Student: The target is the DUF2887 domain-containing protein from Gongylonema pulchrum.

Target sequence: MEDLAEKIRKDTQSTTALTAQEKSALQKMEDIGKNSGLTVRQQVDQVKAIFNALSETEQQKIRDFLRSELPPRPSPPPQ

Starting antibody Fv: VH: EVQLVESGGGLVQPGGSLRLSCAASGFHIGRYLMHWVRQAPGKGLEWVASIFPIKSIKSYADSVKGRFTISADTSKNTAYLQMNSLRAEDTAVYYCARGEFVLNIGLYFGLDYWGQGTLVTVSS VL: DIQMTQSPSSLSASVGDRVTITCRASQSIGYDLAWYQQKPGKAPKLLIYSASSLESGVPSRFSGSRSGTDFTLTISSLQPEDFATYYCQQDFDGLLTFGQGTKVEIK

Backbone model:
């Protein structure tokens, strides 16, 4: 399903876990990923430039937010 | 259920070549970073290479750059490591592992699934 | 390049002991650190990601913490099944670097 990207976009707007600057950066990254006028390489390069310009604390908060948006990983079966 | 199965290891002479495969099931490799990590006998873990298959974004450790090529075939849900100009120090168990890739960046949530490894022995 | 210095290289402890393993990064990496457990003949298993987040299915006796560039894995009460080698790993720069490993032996 393509719903993950839409879920992240909606939850970015409403979350209380991120500052306005963190939300703005994340929204720009989401917009770049949807821009059909860019090659895949251009999308990756531009998204990484925004993310890497953030402080390490800001990067960690965005990582935590995005991890909470993903399904939980299942436990590995016993070996 | 997520599984990664490596194959293609074996005994090869120095200067030789091998191609390793990592067949994935239970997920689509196009949405993940796929990695090769090796472990020489009695030694620690060493990262070798990574690929984001759908976008063919690749990275390599300096120790293998120019000799190894990572690739993927999303239609077969399989990642590959082409190893050329093999040296004795390339002798190791080679593991395949996956990591998250979201918003067109690599995000660090760890390497959550690993295969059981395939042994490569480079010896005359 | 980012170097990860792990200590100690080995330790022996009794069942029930509190065990602490450390990794030091050669530069700031934020919280981009994971811990793995590896038993002989087996693939590594993820324990902790993002420095302190416990992976699903991992016992709560395992925990991770950060102080600057120093990262710590703690086993609050060592169990017989915790005999293994432990590795830290960073991915701040996309070049994945592992620590040298810490072998934990049960007395």
């Amino acid at each position: 399903m393509e719903d993950l990207a839409e879920k992240i976009r909606k939850d970015t707007q409403s979350t209380t876990a991120l500052t306005a600057q963190e939300k703005s950066a994340l929204q720009k990254m989401e917009d770049i990923g949807k821009n059909s006028g860019l090659t895949v390489r251009q999308q990756v390069d531009q998204v990484k430039a925004i993310f890497n310009a953030l402080s390490e604390t800001e990067q960690q908060k965005i990582r935590d937010f995005l991890r909470s948006e993903l399904p939980p990983r299942p436990s590995p079966p016993p070996q | 259920e997520v599984q990664l199965v490596e194959s293609g290891g074996g005994l090869v002479q120095p200067g030789g070549s091998l191609r390793l495969s990592c067949a994935a099931s239970g997920f689509h490799i196009g949405r993940y970073l796929m990695h090769w990590v090796r472990q020489a006998p009695g030694k620690g873990l060493e990262w070798v290479a990574s690929i984001f298959p759908i976008k063919s974004i690749k990275s390599y450790a300096d120790s293998v750059k120019g000799r190894f090529t990572i690739s993927a075939d999303t239609s077969k849900n399989t990642a590959y490591l082409q190893m050329n100009s093999l040296r004795a120090e390339d002798t190791a168990v080679y593991y395949c592992a996956r990591g998250e890739f979201v918003l067109n960046i690599g995000l660090y949530f760890g390497l959550d699934y690993w295969g059981q490894g395939t042994l490569v022995t480079v010896s005359s | 390049d980012i170097q990860m210095t792990q200590s100690p290289s080995s330790l022996s402890a009794s069942v029930g002991d509190r065990v602490t393993i450390t990794c030091r990064a050669s530069q700031s990496i934020g919280y981009d650190l994971a811990w793995y457990q590896q038993k002989p003949g087996k693939a590594p298993k993820l324990l902790i990601y993002s420095a302190s987040s416990l992976e699903s299915g991992v016992p709560s006796r395992f925990s991770g913490s950060r102080s600057g560039t120093d990262f710590t894995l703690t086993i609050s009460s060592l169990q017989p099944e915790d005999f293994a080698t432990y590795y830290c790993q960073q991915d701040f720069d996309g070049l994945l670097t592992f620590g040298q490993g810490t072998k934990v032996e049960i007395k």

All structures and binding effects discussed here are predictions, not measurements.

The first round is HC L103R, numbering sequentially along each chain, with HC and LC marking the binder's heavy and light chains. What happens?

Tutor: HC L103, in CDR-H3, rests against target E30 and L66. The substitution is predicted to weaken binding, so the starting design remains the incumbent. The variant cannot be placed reliably, leaving its contacts unknown. Arginine might seem a good partner for E30, but its charge may be poorly tolerated beside the nonpolar L66.

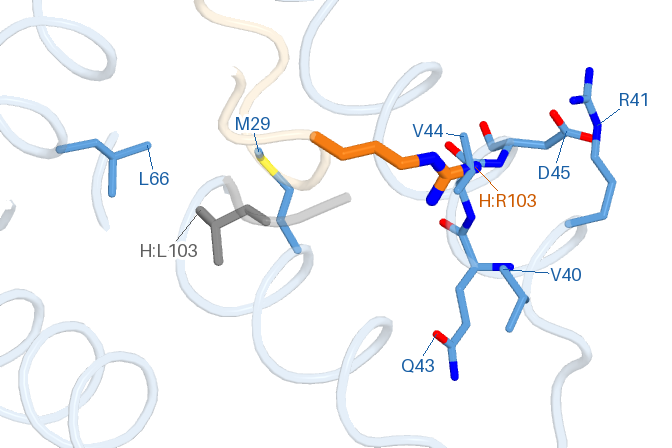
HC L103R overlaid on the earlier pose, with the old side chain gray, the new one orange and target residues, including M29, Q43 and L66, blue. In every panel, a dashed line is a polar contact in that particular model; the description keeps to bonds found in a majority of the models.

Student: What about LC Y31G?

Tutor: This CDR-L1 tyrosine lies against target Q60. The variant is expected to be a stronger binder and becomes the incumbent. Glycine only grazes target Q59 and R63, but LC S53 gains a hydrogen bond to Q60, the HC G106 backbone bonds to target K48, and HC V2 meets target P74. HC N104 loses its bond to target Q43. Removing the ring may let the binder settle more comfortably.

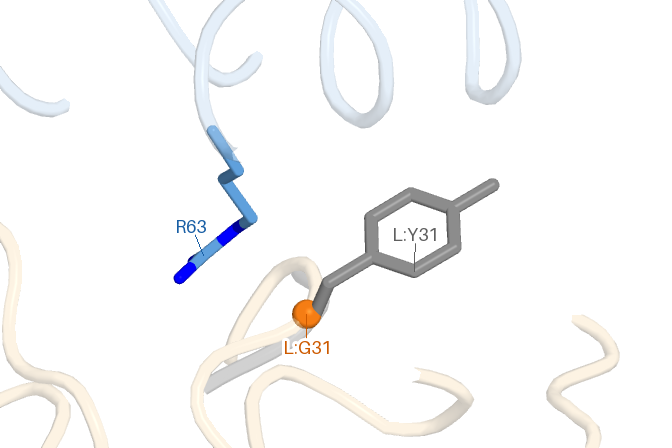
LC Y31G near target R63, with the old binder overlaid on the new pose.

Student: How does LC G31E/S53I/E55Y fare?

Tutor: LC G31 skims target Q59 and R63, while in CDR-L2, LC S53 hydrogen-bonds to target Q60 and LC E55 forms a salt bridge with target R73. The combination is computed to be strongly unfavorable and is dropped. No dependable pose emerges. Losing polar partners or crowding LC position 31 could be responsible, but these effects cannot be separated.

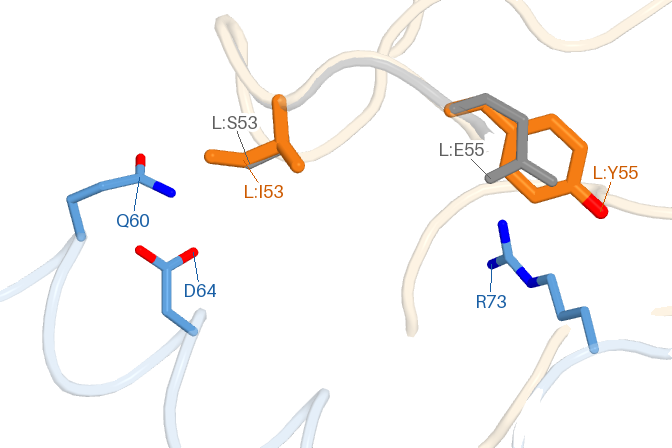
LC S53I/E55Y overlaid on the earlier pose, near target Q60, D64 and R73.

Student: And HC G106F/L107I, in CDR-H3?

Tutor: HC G106 offers a backbone hydrogen bond to target K48, and HC L107 leans on target F51 and R63. The pair is predicted to boost binding greatly and is carried forward. Phenylalanine keeps the backbone bond while covering target Q43, V44 and V47. Isoleucine retains the leucine's partners and adds target L66. HC N104 also reaches target K34, although HC E1 and V2 leave target P77 and P74. Burying a nonpolar patch of helix under the new ring is a plausible benefit, but neither substitution can take the credit alone.

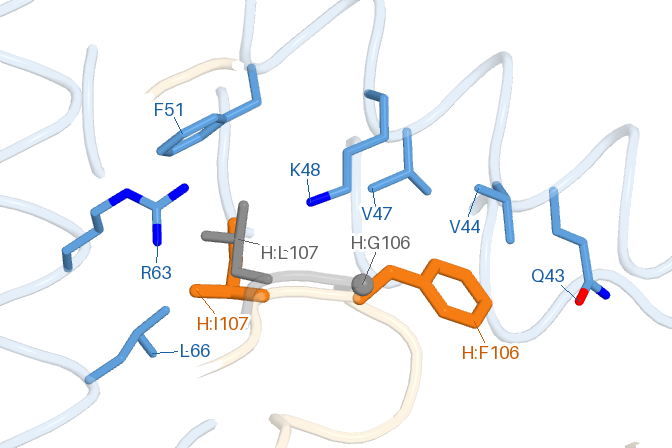
HC G106F/L107I with target Q43, V44, V47, K48, F51 and L66.

Student: What does LC G31S do?

Tutor: In the incumbent, this glycine just brushes target R63. Serine is predicted to diminish binding, so glycine stays. The serine makes only glancing contact with target Q59 and R63. Meanwhile, R63 loses its hydrogen bond to the LC G30 backbone and its contact with HC I107, and LC S28 lets go of target N52. Since glycine is favored over both tyrosine and serine, the loop may need its flexibility or minimal size.

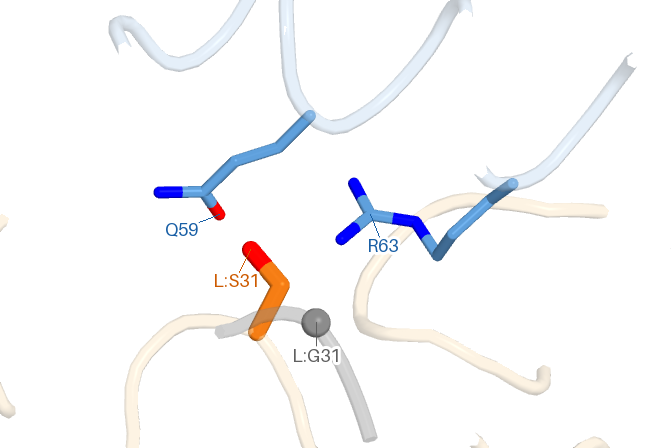
LC G31S beside target Q59 and R63.

Student: Suppose HC I107L accompanies LC G31S?

Tutor: HC I107 sits against target F51, R63 and L66, with LC G31 at the edge of R63. This variant is expected to be a weaker binder, and the incumbent stands. Leucine keeps only F51, and the LC S28 and G30 hydrogen bonds vanish again, though HC I54 and I105 pick up target M1 and M29. Isoleucine's branching may fit better, but the serine alone is already unfavorable, so the leucine's share is unclear.

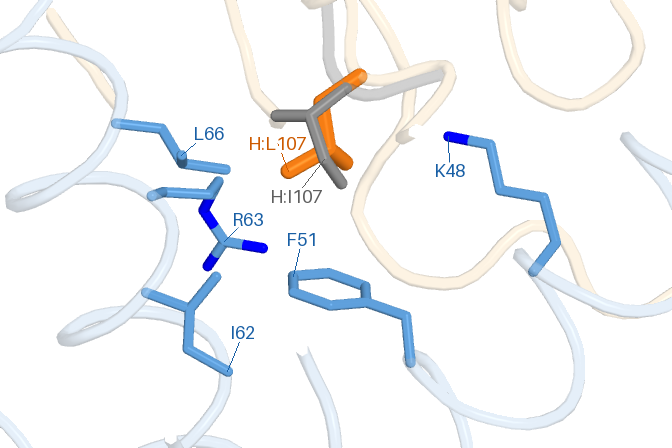
HC I107L among target F51, I62, R63 and L66.

Student: What comes of HC I105T/Y108T with LC G94L?

Tutor: HC I105 contacts target L26 and E30, HC Y108 scarcely reaches target K48 and R63, and LC G94, in CDR-L3, has no consistent partner. Together the substitutions are predicted to strengthen binding, giving a new incumbent. HC T105 lightly touches its surroundings, including target L26, M29 and E30. HC T108 makes a backbone hydrogen bond to R63, and LC L94 settles on target V44. The leucine may extend the nonpolar cover beside HC F106 while the smaller threonines ease the loop's fit, though their separate contributions are unknown.

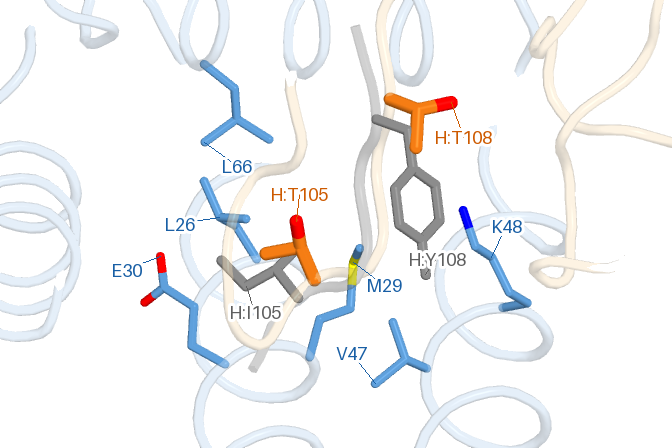
HC I105T/Y108T with target L26, M29, E30, V47, K48 and L66.

Student: How about LC D93T?

Tutor: LC D93 hydrogen-bonds through its backbone to target R41. The substitution is predicted to be harmless but offers no gain, so it is not kept. Threonine preserves the bond, and HC T105 moves against target M29. A backbone contact probably depends little on which side chain is present.

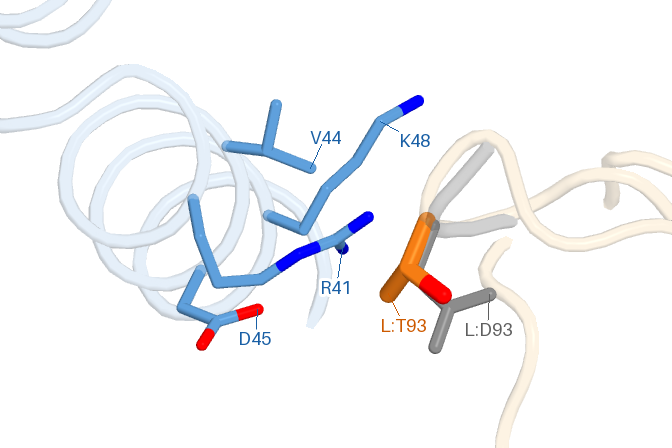
LC D93T near target R41, V44, D45 and K48.

Student: What happens with HC N104S plus LC F92D?

Tutor: HC N104 lies along target E30, G33 and K34. LC F92 rests on target K48 and N52, with a backbone bond to K48. The pair is computed to be neutral, leaving the incumbent in place. Serine retains only E30, while aspartate forms a salt bridge with K48 and a hydrogen bond with N52. Among other shifts, LC D32 loses its salt bridges to target K48 and R63, so gains and losses may cancel.

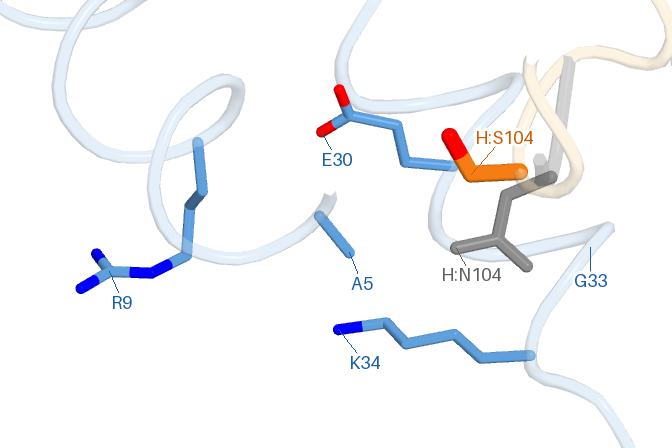
HC N104S beside target E30, G33 and K34.

Student: And HC N104S with LC S52T/F92D?

Tutor: HC N104 and LC F92 start from those same contacts, and LC S52 grazes target Q60. Predicted binding is about the same, and nothing is adopted. LC T52 hydrogen-bonds to Q60, and HC S104 again holds only target E30. LC D92 pairs with target K48 as LC D32 releases it, which suggests the lysine is simply trading partners.

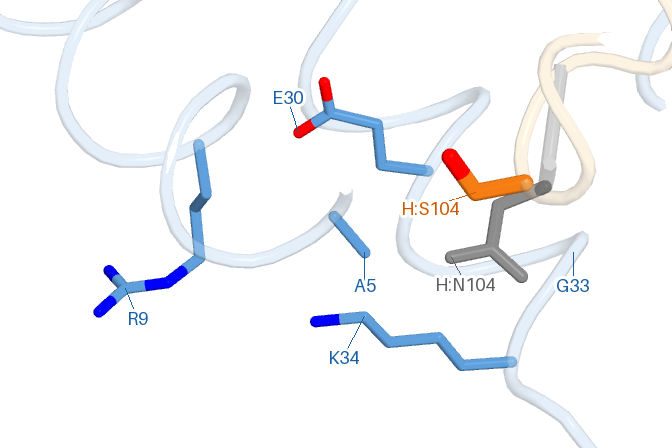
HC N104S with target A5, R9, E30, G33 and K34.

Student: What is the effect of LC I29T?

Tutor: This CDR-L1 isoleucine has only marginal contact with target N52 and R63. The change is computed to be neutral and is set aside. Threonine is just as peripheral. LC S50 gains contact with R63, and LC D93 meets target V44 but nears the like-charged target D45, while LC F92 loses target K48 and LC S28 loses N52. These shifts may roughly balance.

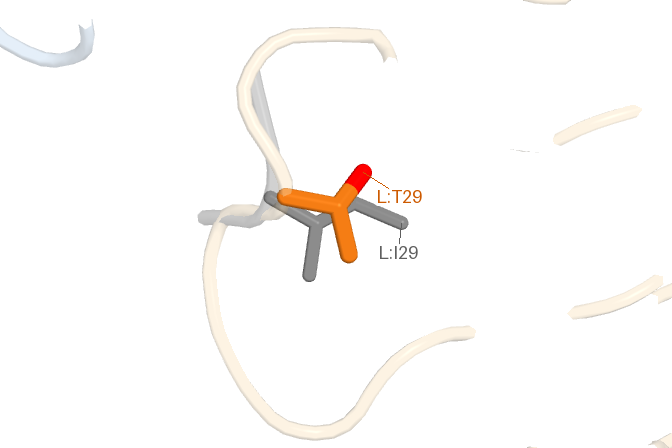
LC I29T, with no target residue close enough to be drawn.

Student: What about HC E100D with LC D93T?

Tutor: HC E100, in CDR-H3, forms a salt bridge with target R67 and touches target L70, while the LC D93 backbone bonds to target R41. The variant is expected to bind about as well as the incumbent, which stays. All those contacts survive, with LC T93 adding target V44 and HC T105 adding target M29. The shorter acid apparently still has enough reach.

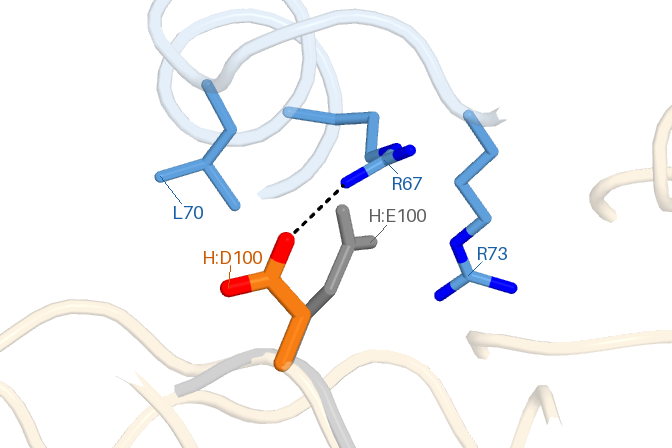
HC E100D near target R67, L70 and R73.

Student: And HC F52L/E100D?

Tutor: HC F52, in CDR-H2, leans on target M1, and HC E100 engages target R67 and L70. The pair is predicted to leave binding essentially unchanged and is not retained. Aspartate keeps the glutamate's partners, whereas leucine has no lasting contact. LC S50 and S53 gain hydrogen bonds to target R63 and Q60. Either the M1 contact matters little or these bonds compensate.

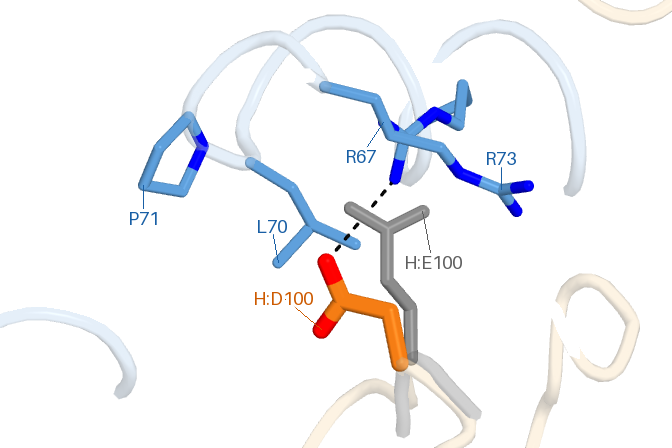
HC E100D with target R67, L70, P71 and R73.

Student: How does HC E100D do alongside LC F92D?

Tutor: HC E100 again starts on target R67 and L70, and LC F92 on target K48 and N52. The computed effect is neutral, so the incumbent holds. HC D100 keeps its partners and adds a salt bridge to target R73. However, LC D92 hardly reaches K48, and HC F106 loses its backbone bond to that lysine, perhaps offsetting the new charge pair.

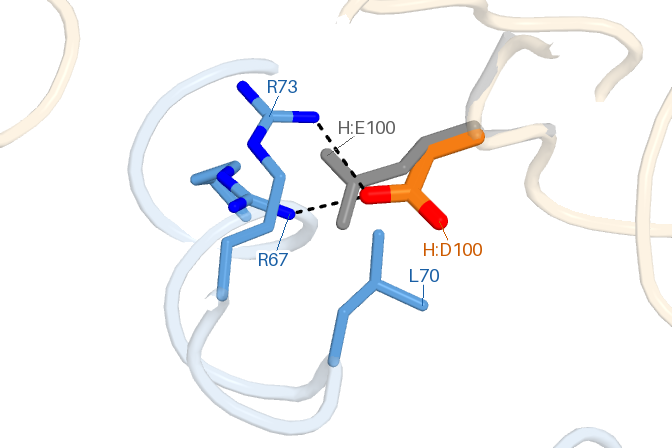
HC E100D beside target R67, L70 and R73.

Student: What does HC F109Y change?

Tutor: This CDR-H3 phenylalanine nestles among target R63, L66, R67 and L70. Tyrosine is predicted to be harmless, with no advantage, and is not taken up. It hydrogen-bonds to the backbone of R63 and R67 and makes a backbone bond to target R73. It gives up L66, which HC T105 now contacts. The added polar bonds may only repay the cost of taking the hydroxyl out of water.

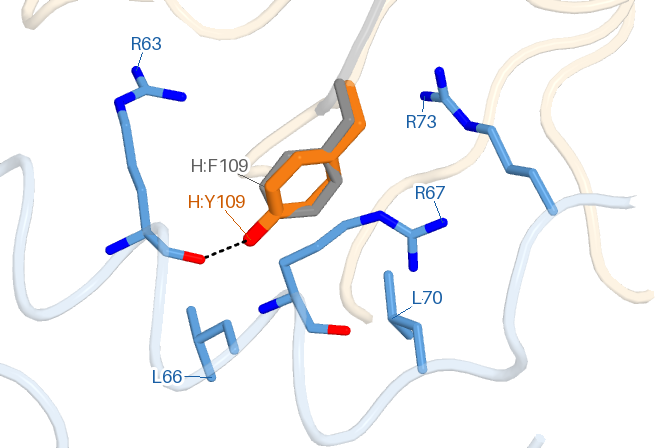
HC F109Y among target R63, L66, R67, L70 and R73.

Student: And LC F92D by itself?

Tutor: LC F92 lies against target K48 and N52 and bonds to K48 through its backbone. The substitution is computed to be neutral and is left out. Aspartate forms a salt bridge with K48 and a hydrogen bond with N52, but LC D32 and S28 lose their corresponding links. This looks like an exchange of equivalent interactions.

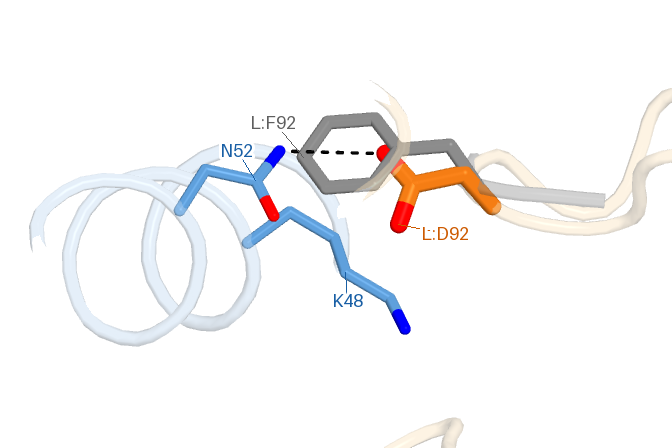
LC F92D beside target K48 and N52.

Student: Which design comes out best overall?

Tutor: The incumbent from round seven, carrying HC I105T/G106F/L107I/Y108T and LC Y31G/G94L. It is expected to be a much stronger binder than the starting design, and its interface is modelled with confidence.

Final design: VH: EVQLVESGGGLVQPGGSLRLSCAASGFHIGRYLMHWVRQAPGKGLEWVASIFPIKSIKSYADSVKGRFTISADTSKNTAYLQMNSLRAEDTAVYYCARGEFVLNTFITFGLDYWGQGTLVTVSS VL: DIQMTQSPSSLSASVGDRVTITCRASQSIGGDLAWYQQKPGKAPKLLIYSASSLESGVPSRFSGSRSGTDFTLTISSLQPEDFATYYCQQDFDLLLTFGQGTKVEIK

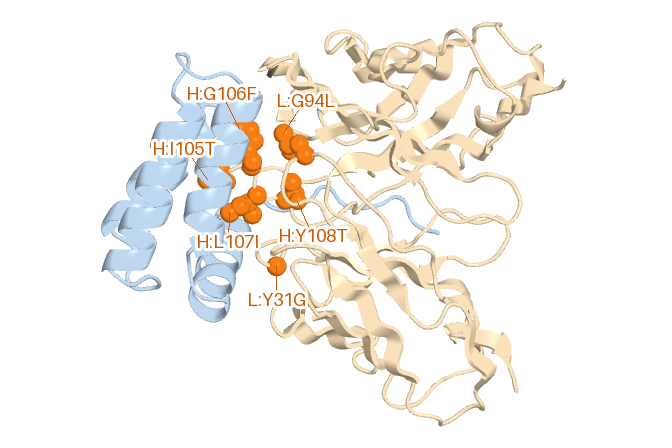
The final complex, with the target pale blue, the binder pale orange and side chains that differ from the start as orange spheres.

Student: So what does this target want from a binder?

Tutor: The predictions favor nonpolar cover for its helices: HC F106 over target V44 and V47, LC L94 on V44, HC I107 against target F51 and L66, and an aromatic ring at HC 109 by target R67 and L70. Threonines suit HC 105 and 108, though the gains involving HC 105 to 108 and LC 94 come only from grouped substitutions.

Around that core, the favored design places acids at HC 100, facing target R67, and LC 32, facing target K48 and R63, while LC R66 pairs with target E56. The clearest single preference is glycine at LC 31. The predictions argue against larger residues there and against arginine in place of HC L103, and they show little reward for new polar contacts that merely displace existing ones.